# Reshaping a nanobody against methionyl-tRNA formyltransferase

We began with a nanobody set against methionyl-tRNA formyltransferase from Atopobiaceae. Every structure here, and every conclusion about binding, was computed rather than measured. Residues are numbered sequentially along each chain, not by an antibody scheme.

Target sequence: MAAYGCILPDELLDMFPLGCVNVHASLLPRWRGAAPIQRAVLEGDELAGASIMRVVHELDAGAYCAQVSTAVAGKTSSELLDELGHLGAEALVEAIGRIADGTAVWTEQDESLVTYAHKIEKAEMRLDPADGALVNVRRVLASTDAAPARCEVAGKGVRLMRARTCDDAVAAGEVLVSHGRVALGCADGALEVLDVKPDGKREMQASAWAAGLRADHLAWGRI

Starting nanobody: QVQLVQSGGGLVQAGGSLRLSCAASVRTFGMFYMGWYRQAPGKQRELVADIIGKDNARYADSGKGRFTISRDNAKNTVYLQMNRLKPEDTAVYYCHAEFPKLPGEEAWGQGTQVTVSS

The two are predicted to dock like this:
Amino acid sequence: MAAYGCILPDELLDMFPLGCVNVHASLLPRWRGAAPIQRAVLEGDELAGASIMRVVHELDAGAYCAQVSTAVAGKTSSELLDELGHLGAEALVEAIGRIADGTAVWTEQDESLVTYAHKIEKAEMRLDPADGALVNVRRVLASTDAAPARCEVAGKGVRLMRARTCDDAVAAGEVLVSHGRVALGCADGALEVLDVKPDGKREMQASAWAAGLRADHLAWGRI
Amino acid sequence: QVQLVQSGGGLVQAGGSLRLSCAASVRTFGMFYMGWYRQAPGKQRELVADIIGKDNARYADSGKGRFTISRDNAKNTVYLQMNRLKPEDTAVYYCHAEFPKLPGEEAWGQGTQVTVSS
């Protein structure tokens, strides 16, 4: 389909009078709307997925005839997008065959189970020591170029590219650097930085970043 | 192309109410994120409320508890009910539609003046 700004929803439907099928990157009826993968990561869903669905006059409300899923834990939204792109493509090819031979089974969405993915705002993606470690890690994993998980560390802006929760005892807003590891204290635990992109620099592993951190500026905060 | 036509607005005393309406020229109205923004003189346009689906609404703090966004998909219309209006609510109010599947596909209404006198 054309993604150029001249094609509107009415024009899209008119181009396919016999019907349209879409690969929606959620386990419908969950996460209708934009950014369903990021919302699954931010909310800590166990599974993310893709649904092969009919395009109708309401946003992502059509019946679906196939779904695929994968585990969310520990994956970035970019990794999930790649994985679900492959799984979704396989599901689409199979679904097209079943639609063509009349064996596809269509499930209408249960409206009582619908959830909507609001737009991802830059402000909600900022990392904050006042929030829990897991909440901050989910922001890191859901981060994109358009809505990056950013914070200030030692007076400098950075984007965290990968992180996990850790057991280090670090007070909220403090930074622990030890043996090439960097941990950021949060309200109810700590997160370990695995990959980082400091402003004005390329993405690097935490061990390389740690080598450049000065001890007399080891605090972090919301930017 | 989506066209948004606004109505409602006008002059009202503080404490009063107004209902803004915005009709869309599209069969697929239910696929759009719909919202209301406002712009006071000398300020940037700011979100007031948005709604996706039937009733999933989000409100800016400035109007939370006083403003209600709703939509009627049968009439292709979104509404903003504004109660207990304050002079600081004075602004031009804009209807906004965005198609979430194609970034940058958006439309704005023509604007409706709301003036709240003390």

All three binder loops met the target. CDR1 stretched from the target's helical Pro9, Asp10 and Asp14 to its loops around Ala34 and Leu59. CDR2 rested on target Tyr116 and His118, while CDR3 touched Pro9 and Leu59 and formed salt bridges to Asp60 and Lys119. Each step altered the best design so far and was judged against it.

## 1. p.Tyr33Asn + p.Asp50Thr

Computed for p.Tyr33Asn + p.Asp50Thr: much weaker binding. Binder Tyr33, in CDR1, had lain against target Gly33, Ala34 and Leu59 and hydrogen-bonded to the backbone, whereas Asp50, in CDR2, only grazed His118. The variant could not be placed reliably. Lost nonpolar packing may have been responsible, but neither change was tested alone. We kept the starting design.

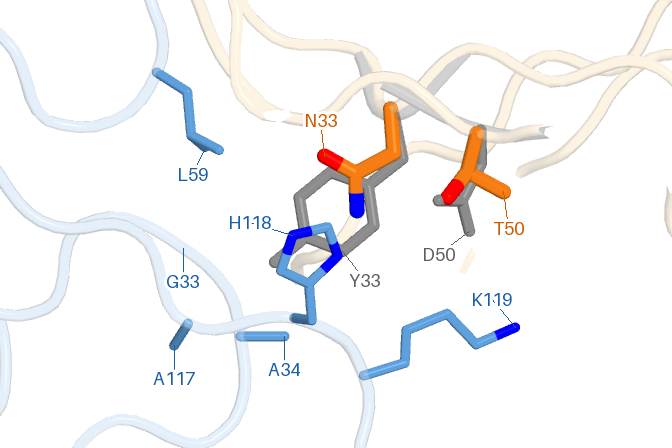
The p.Tyr33Asn + p.Asp50Thr variant laid onto the earlier pose near target Gly33, Ala34, Leu59 and His118, with old side chains gray, new ones orange and target residues blue. Dashes in these pictures mark polar contacts in a single prediction; the discussion ignores those that don't recur across predictions.

## 2. p.Asn56Ser + p.Lys101Tyr

Within the binder, p.Asn56Ser + p.Lys101Tyr increased predicted affinity. In CDR2, Ser56 kept its predecessor's contacts and added a backbone hydrogen bond to target His118. In CDR3, Tyr101 gave up lysine's bonds to target His24 and Asp60, instead packing against Ile7, Leu59 and Asp60 and hydrogen-bonding to Asp60. Either change could have helped, and both were carried forward.

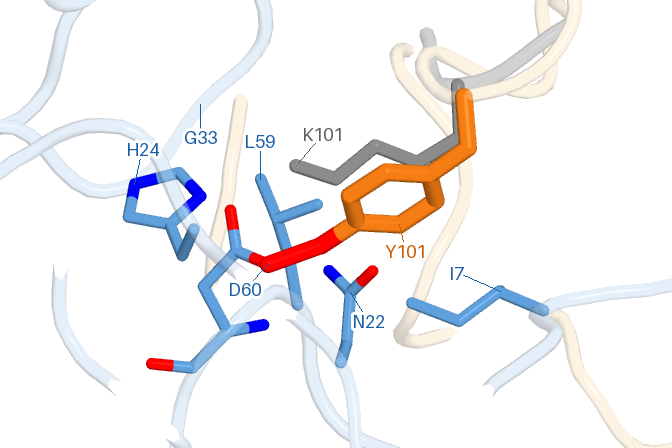
The p.Lys101Tyr change among target Ile7, His24, Leu59 and Asp60.

## 3. p.Gly53Thr

With p.Gly53Thr applied, predicted binding was maintained. The CDR2 glycine had hardly reached the target, while threonine touched target Glu58 and hydrogen-bonded to Tyr116. Binder Ser56 lost a bond to His118, however, perhaps cancelling the gain. We retained glycine.

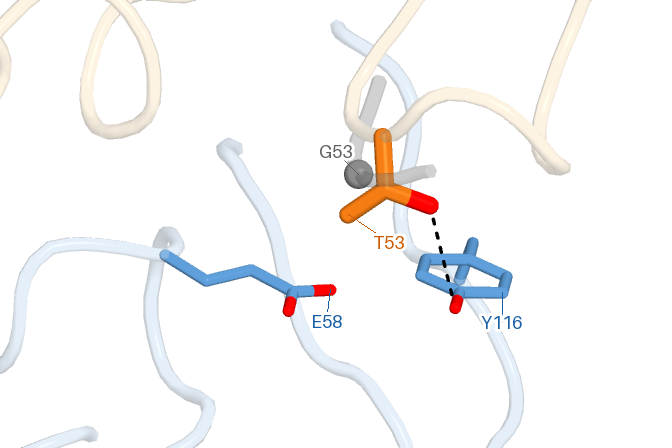
The p.Gly53Thr change beside target Glu58 and Tyr116.

## 4. p.Phe99Arg

The p.Phe99Arg variant was a weaker binder in the model than the best design so far. In CDR3, Phe99 had covered target Ile7, Leu8 and Pro9; arginine reached only Ile7. Binder Arg27 and Thr28 also lost hydrogen bonds to target Asp10, suggesting that a charged group beside this nonpolar patch unsettled CDR1. Phenylalanine stayed.

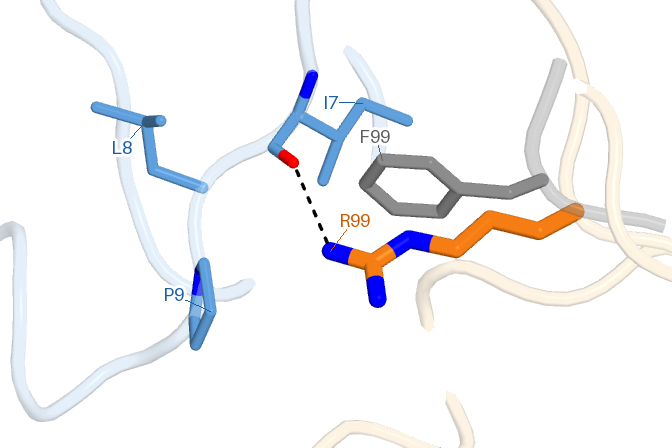
The p.Phe99Arg change beside target Ile7, Leu8 and Pro9.

## 5. p.Ser56Pro + p.Phe99Leu

Computed for p.Ser56Pro + p.Phe99Leu: a large loss of binding. Binder Pro56 kept the backbone bond to target His118 but lost serine's side-chain bond and its contact with Tyr116. Leu99 found no lasting partner, and the same CDR1 bonds to Asp10 disappeared. With both ends of the interface affected, we could not apportion the loss, and kept neither change.

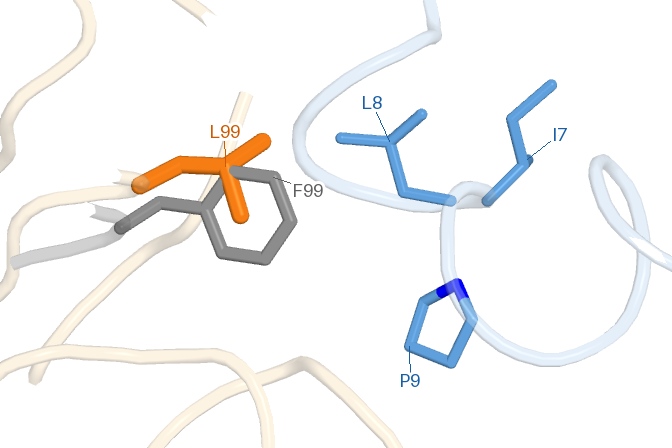
The p.Phe99Leu change near target Ile7, Leu8 and Pro9.

## 6. p.Tyr33Phe

The p.Tyr33Phe change increased the binder's predicted affinity. Removing the hydroxyl cost hydrogen bonds to the backbone of target Ala34 and Ala117, yet the ring still met Gly33, Ala34, Leu59 and Lys119. Binder Leu102 also settled against Ile7 and Pro9. Those bonds may not have repaid the cost of taking a hydroxyl out of water. We adopted phenylalanine.

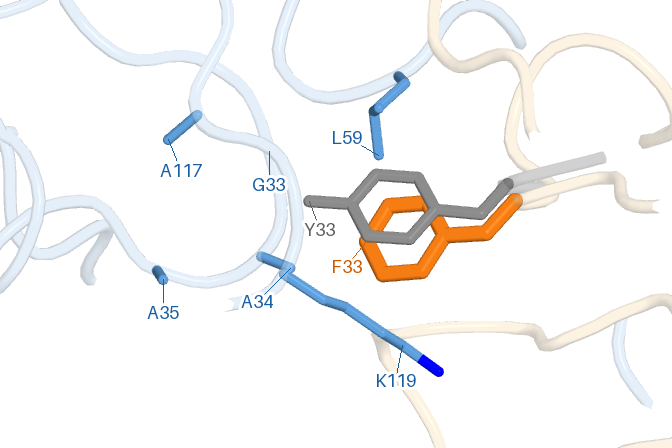
The p.Tyr33Phe change among target Gly33, Ala34, Leu59, Ala117 and Lys119.

## 7. p.Met31Asn + p.Phe33Ile

With p.Met31Asn + p.Phe33Ile applied, modelled binding was enhanced. In CDR1, Asn31 traded methionine's broad packing for a hydrogen bond to the backbone of target Val56. The smaller Ile33 held on to Ala34 and Leu59, while binder Ile52 now reached target Gly33. A nonpolar side chain at binder position 33 apparently sufficed without a ring. Both changes went forward.

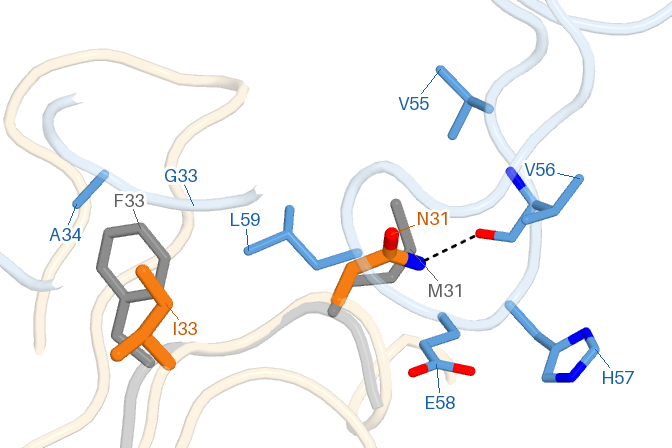
The p.Met31Asn + p.Phe33Ile changes near target Ala34, Val56, His57 and Leu59.

## 8. p.Phe32Tyr + p.Gly53Ser + p.Ser56Val

The p.Phe32Tyr + p.Gly53Ser + p.Ser56Val variant was predicted to bind more weakly. In CDR1, Tyr32 largely let go of target Pro9. Binder Ser53 only brushed the target, and Val56, lacking a hydroxyl, lost the bond to His118. Either loss could have mattered, and we discarded the set.

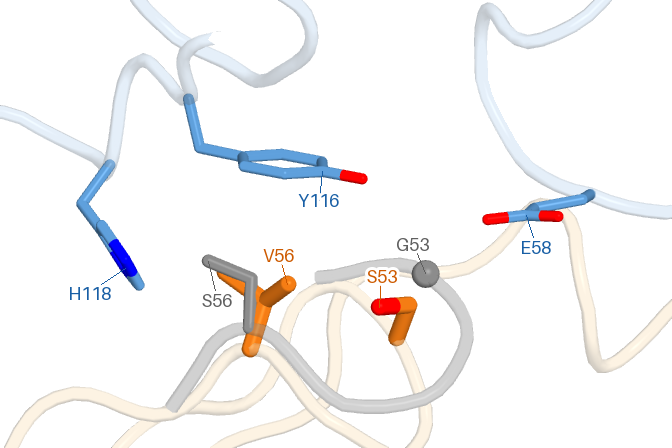
The p.Ser56Val + p.Gly53Ser changes near target Glu58, Tyr116 and His118.

## 9. p.Thr28Trp + p.Ser56Leu + p.Tyr101Ile

Computed for p.Thr28Trp + p.Ser56Leu + p.Tyr101Ile: far weaker binding. In CDR1, Trp28 gained contacts with target His57 and Asp14 but lost threonine's side-chain bond to Asp10. Binder Leu56 made no bond to His118, and Ile101 none to Asp60. Extra packing seemingly could not replace three hydroxyl anchors, so none of these changes was kept.

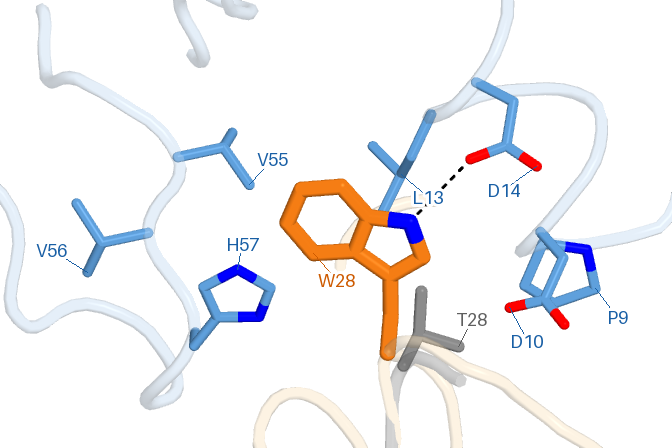
The p.Thr28Trp change among target Asp10, Leu13, Asp14 and His57.

## 10. p.Gly53Ser + p.Glu98Asp + p.Glu105Tyr

Together, p.Gly53Ser + p.Glu98Asp + p.Glu105Tyr raised predicted affinity. This time binder Ser53 hydrogen-bonded to target Tyr116, although Ser56 lost its side-chain bond to His118. In CDR3, position 98 stayed marginal, while Tyr105 replaced a charge with a ring against target Pro9, plausibly a better match for proline's nonpolar face. We kept all three without knowing which helped most.

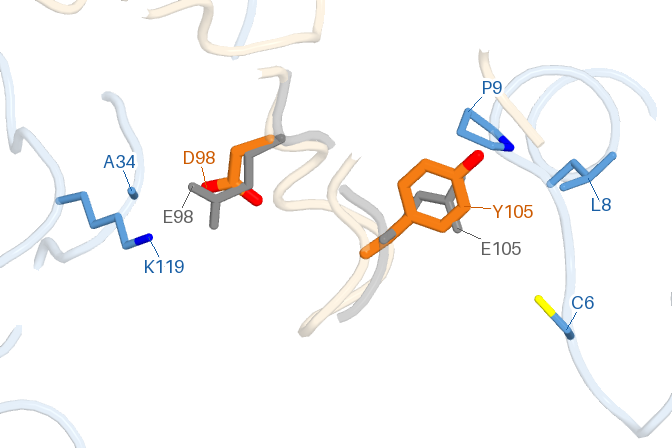
The p.Glu105Tyr + p.Glu98Asp changes near target Pro9, Ala34 and Lys119.

## 11. p.Arg58Tyr + p.Pro100Lys

With p.Arg58Tyr + p.Pro100Lys applied, predicted binding was reduced. Binder Arg58, in CDR2, had formed salt bridges with target Glu121 and Glu124 and bonded to the Lys119 backbone; tyrosine merely rested on His118. In CDR3, Lys100 gained a salt bridge to Asp60 and bonds to His24 and Gly33. These perhaps failed to offset the lost arginine network or proline's rigidity. Neither change stayed.

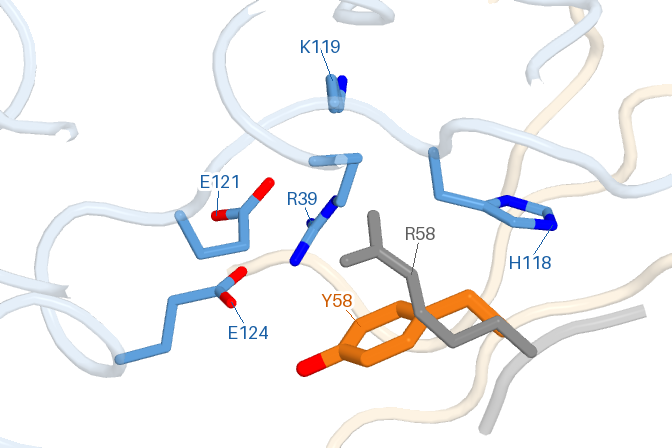
The p.Arg58Tyr change among target His118, Lys119, Glu121 and Glu124.

## 12. p.Asn31Gly

The p.Asn31Gly variant was a weaker binder in the model. Glycine replaced asparagine's bond to target Val56 with a backbone-to-backbone bond to His57, and binder Tyr101 lost a bond to Asp60. Having no side chain here may have loosened the hold on this target loop. We retained asparagine.

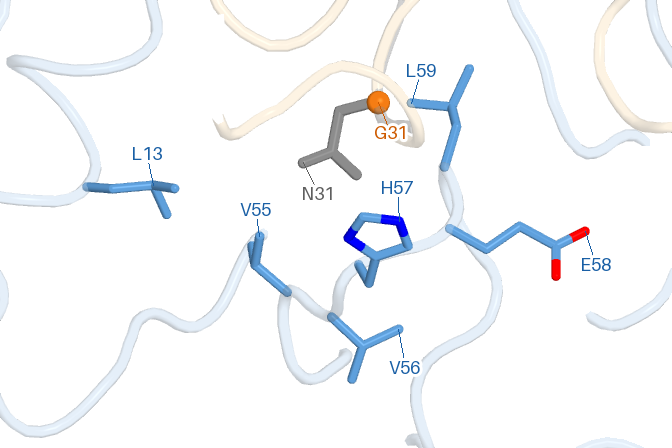
The p.Asn31Gly change beside target Val56, His57 and Leu59.

## 13. p.Arg27Lys

Computed for p.Arg27Lys: essentially unaltered binding. In CDR1, lysine lost the salt bridge to target Asp10 but preserved the backbone bond there and the salt bridge to Asp14. Either positive side chain seemed to suit this acidic helix, and arginine stayed.

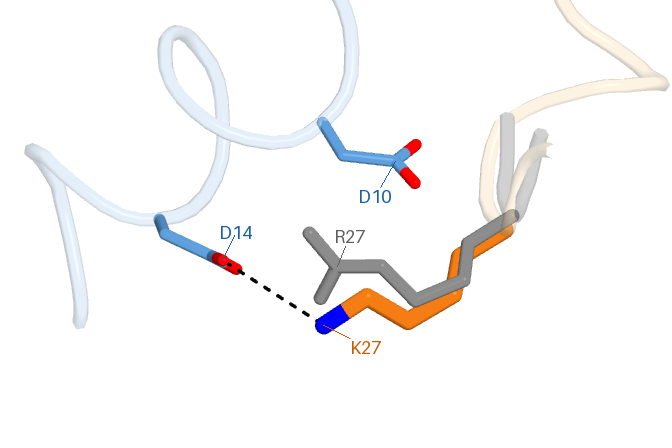
The p.Arg27Lys change beside target Asp10 and Asp14.

## 14. p.Ser56Lys

Within the binder, p.Ser56Lys decreased predicted affinity. Lysine lay against target Tyr116 and His118 but lost the backbone bond to His118, and binder Ser53 came away from Tyr116. The longer side chain probably crowded CDR2, so we kept serine.

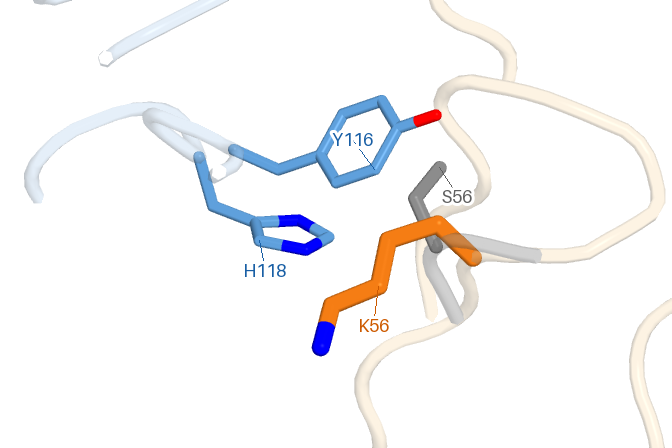
The p.Ser56Lys change beside target Tyr116 and His118.

## 15. p.Phe99Thr

With p.Phe99Thr applied, modelled binding was maintained. Threonine left target Pro9, and binder Arg27 lost bonds to Asp10 and Asp14, but binder Tyr37 and Asp98 picked up target Lys119. The ring was evidently dispensable here. Unlike the earlier arginine and leucine variants, this one preserved binder Thr28's bonds to Asp10, which may explain the difference. With nothing gained, phenylalanine remained.

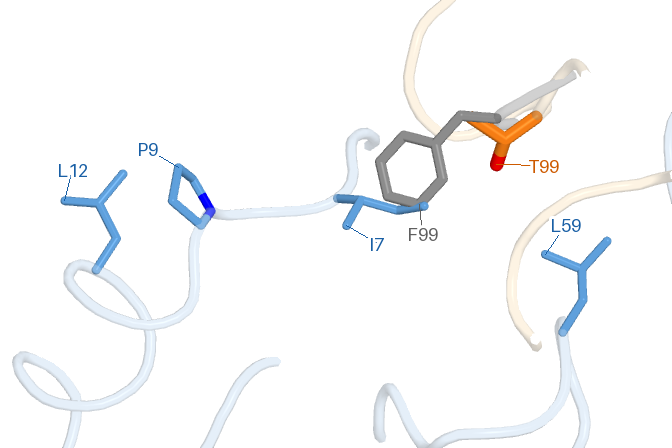
The p.Phe99Thr change near target Pro9, Leu12 and Leu59.

## 16. p.Gly30Ser + p.Phe32Leu + p.Ile52Trp

The p.Gly30Ser + p.Phe32Leu + p.Ile52Trp variant was predicted to bind far more weakly. Binder Gly30 had bonded backbone to backbone with target Leu59, Phe32 had touched Pro9, and Ile52 had fitted against Gly33, Tyr116 and His118. No trustworthy pose emerged. Added bulk at positions 30 or 52 was a possible cause, but contacts could not settle it. We discarded the set.

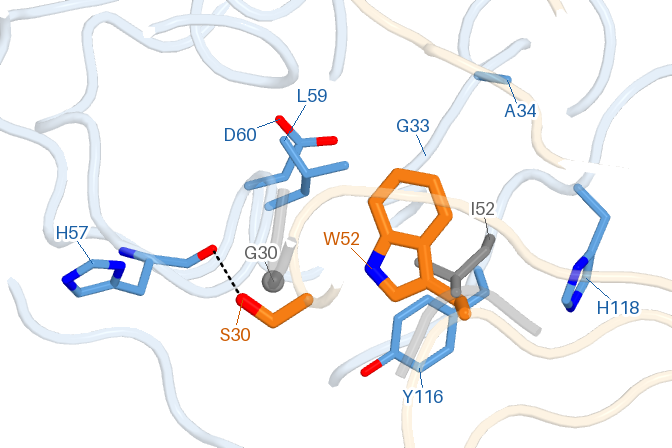
The p.Ile52Trp + p.Gly30Ser changes near target Gly33, Leu59, Tyr116 and His118.

## What this target asks of a binder

The best design overall came from step 10, with a confidently modelled interface and far stronger predicted binding than the start. It carried p.Met31Asn + p.Tyr33Ile + p.Gly53Ser + p.Asn56Ser + p.Glu98Asp + p.Lys101Tyr + p.Glu105Tyr.

Its sequence: QVQLVQSGGGLVQAGGSLRLSCAASVRTFGNFIMGWYRQAPGKQRELVADIISKDSARYADSGKGRFTISRDNAKNTVYLQMNRLKPEDTAVYYCHADFPYLPGYEAWGQGTQVTVSS

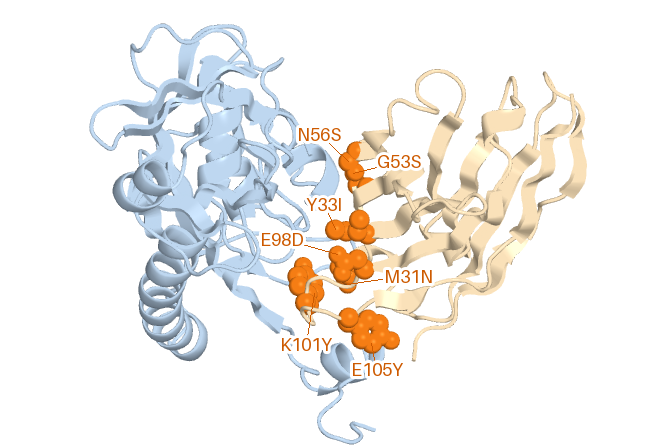
The whole final complex, with the target pale blue, the binder pale orange and side chains that differ from the start as orange spheres.

At the target's Asp10 and Asp14, the predictions favored a positive side chain at binder position 27 and the hydrogen bonds of Thr28. Around target Pro9, they favored nonpolar or aromatic cover from binder Phe32, Leu102 and Tyr105, with threonine tolerated at position 99.

In the middle, they favored a nonpolar binder residue 33 against target Ala34 and Leu59, flanked by polar anchors: binder Gly30 and Asn31 to the target backbone, and Tyr101 to Asp60. Along target Tyr116 and His118, they favored binder Ile52 with a small serine at 56, and accepted several small residues at 53. Binder Arg58 supplied the charge for target Glu121 and Glu124.

The predictions disfavored lysine at binder position 56, glycine at 31 and arginine at 99. Less certainly, since those changes came in groups, they argued against nonpolar residues at 56, asparagine at 33, tryptophan at 28 or 52, and giving up Phe32, Arg58 or Tyr101.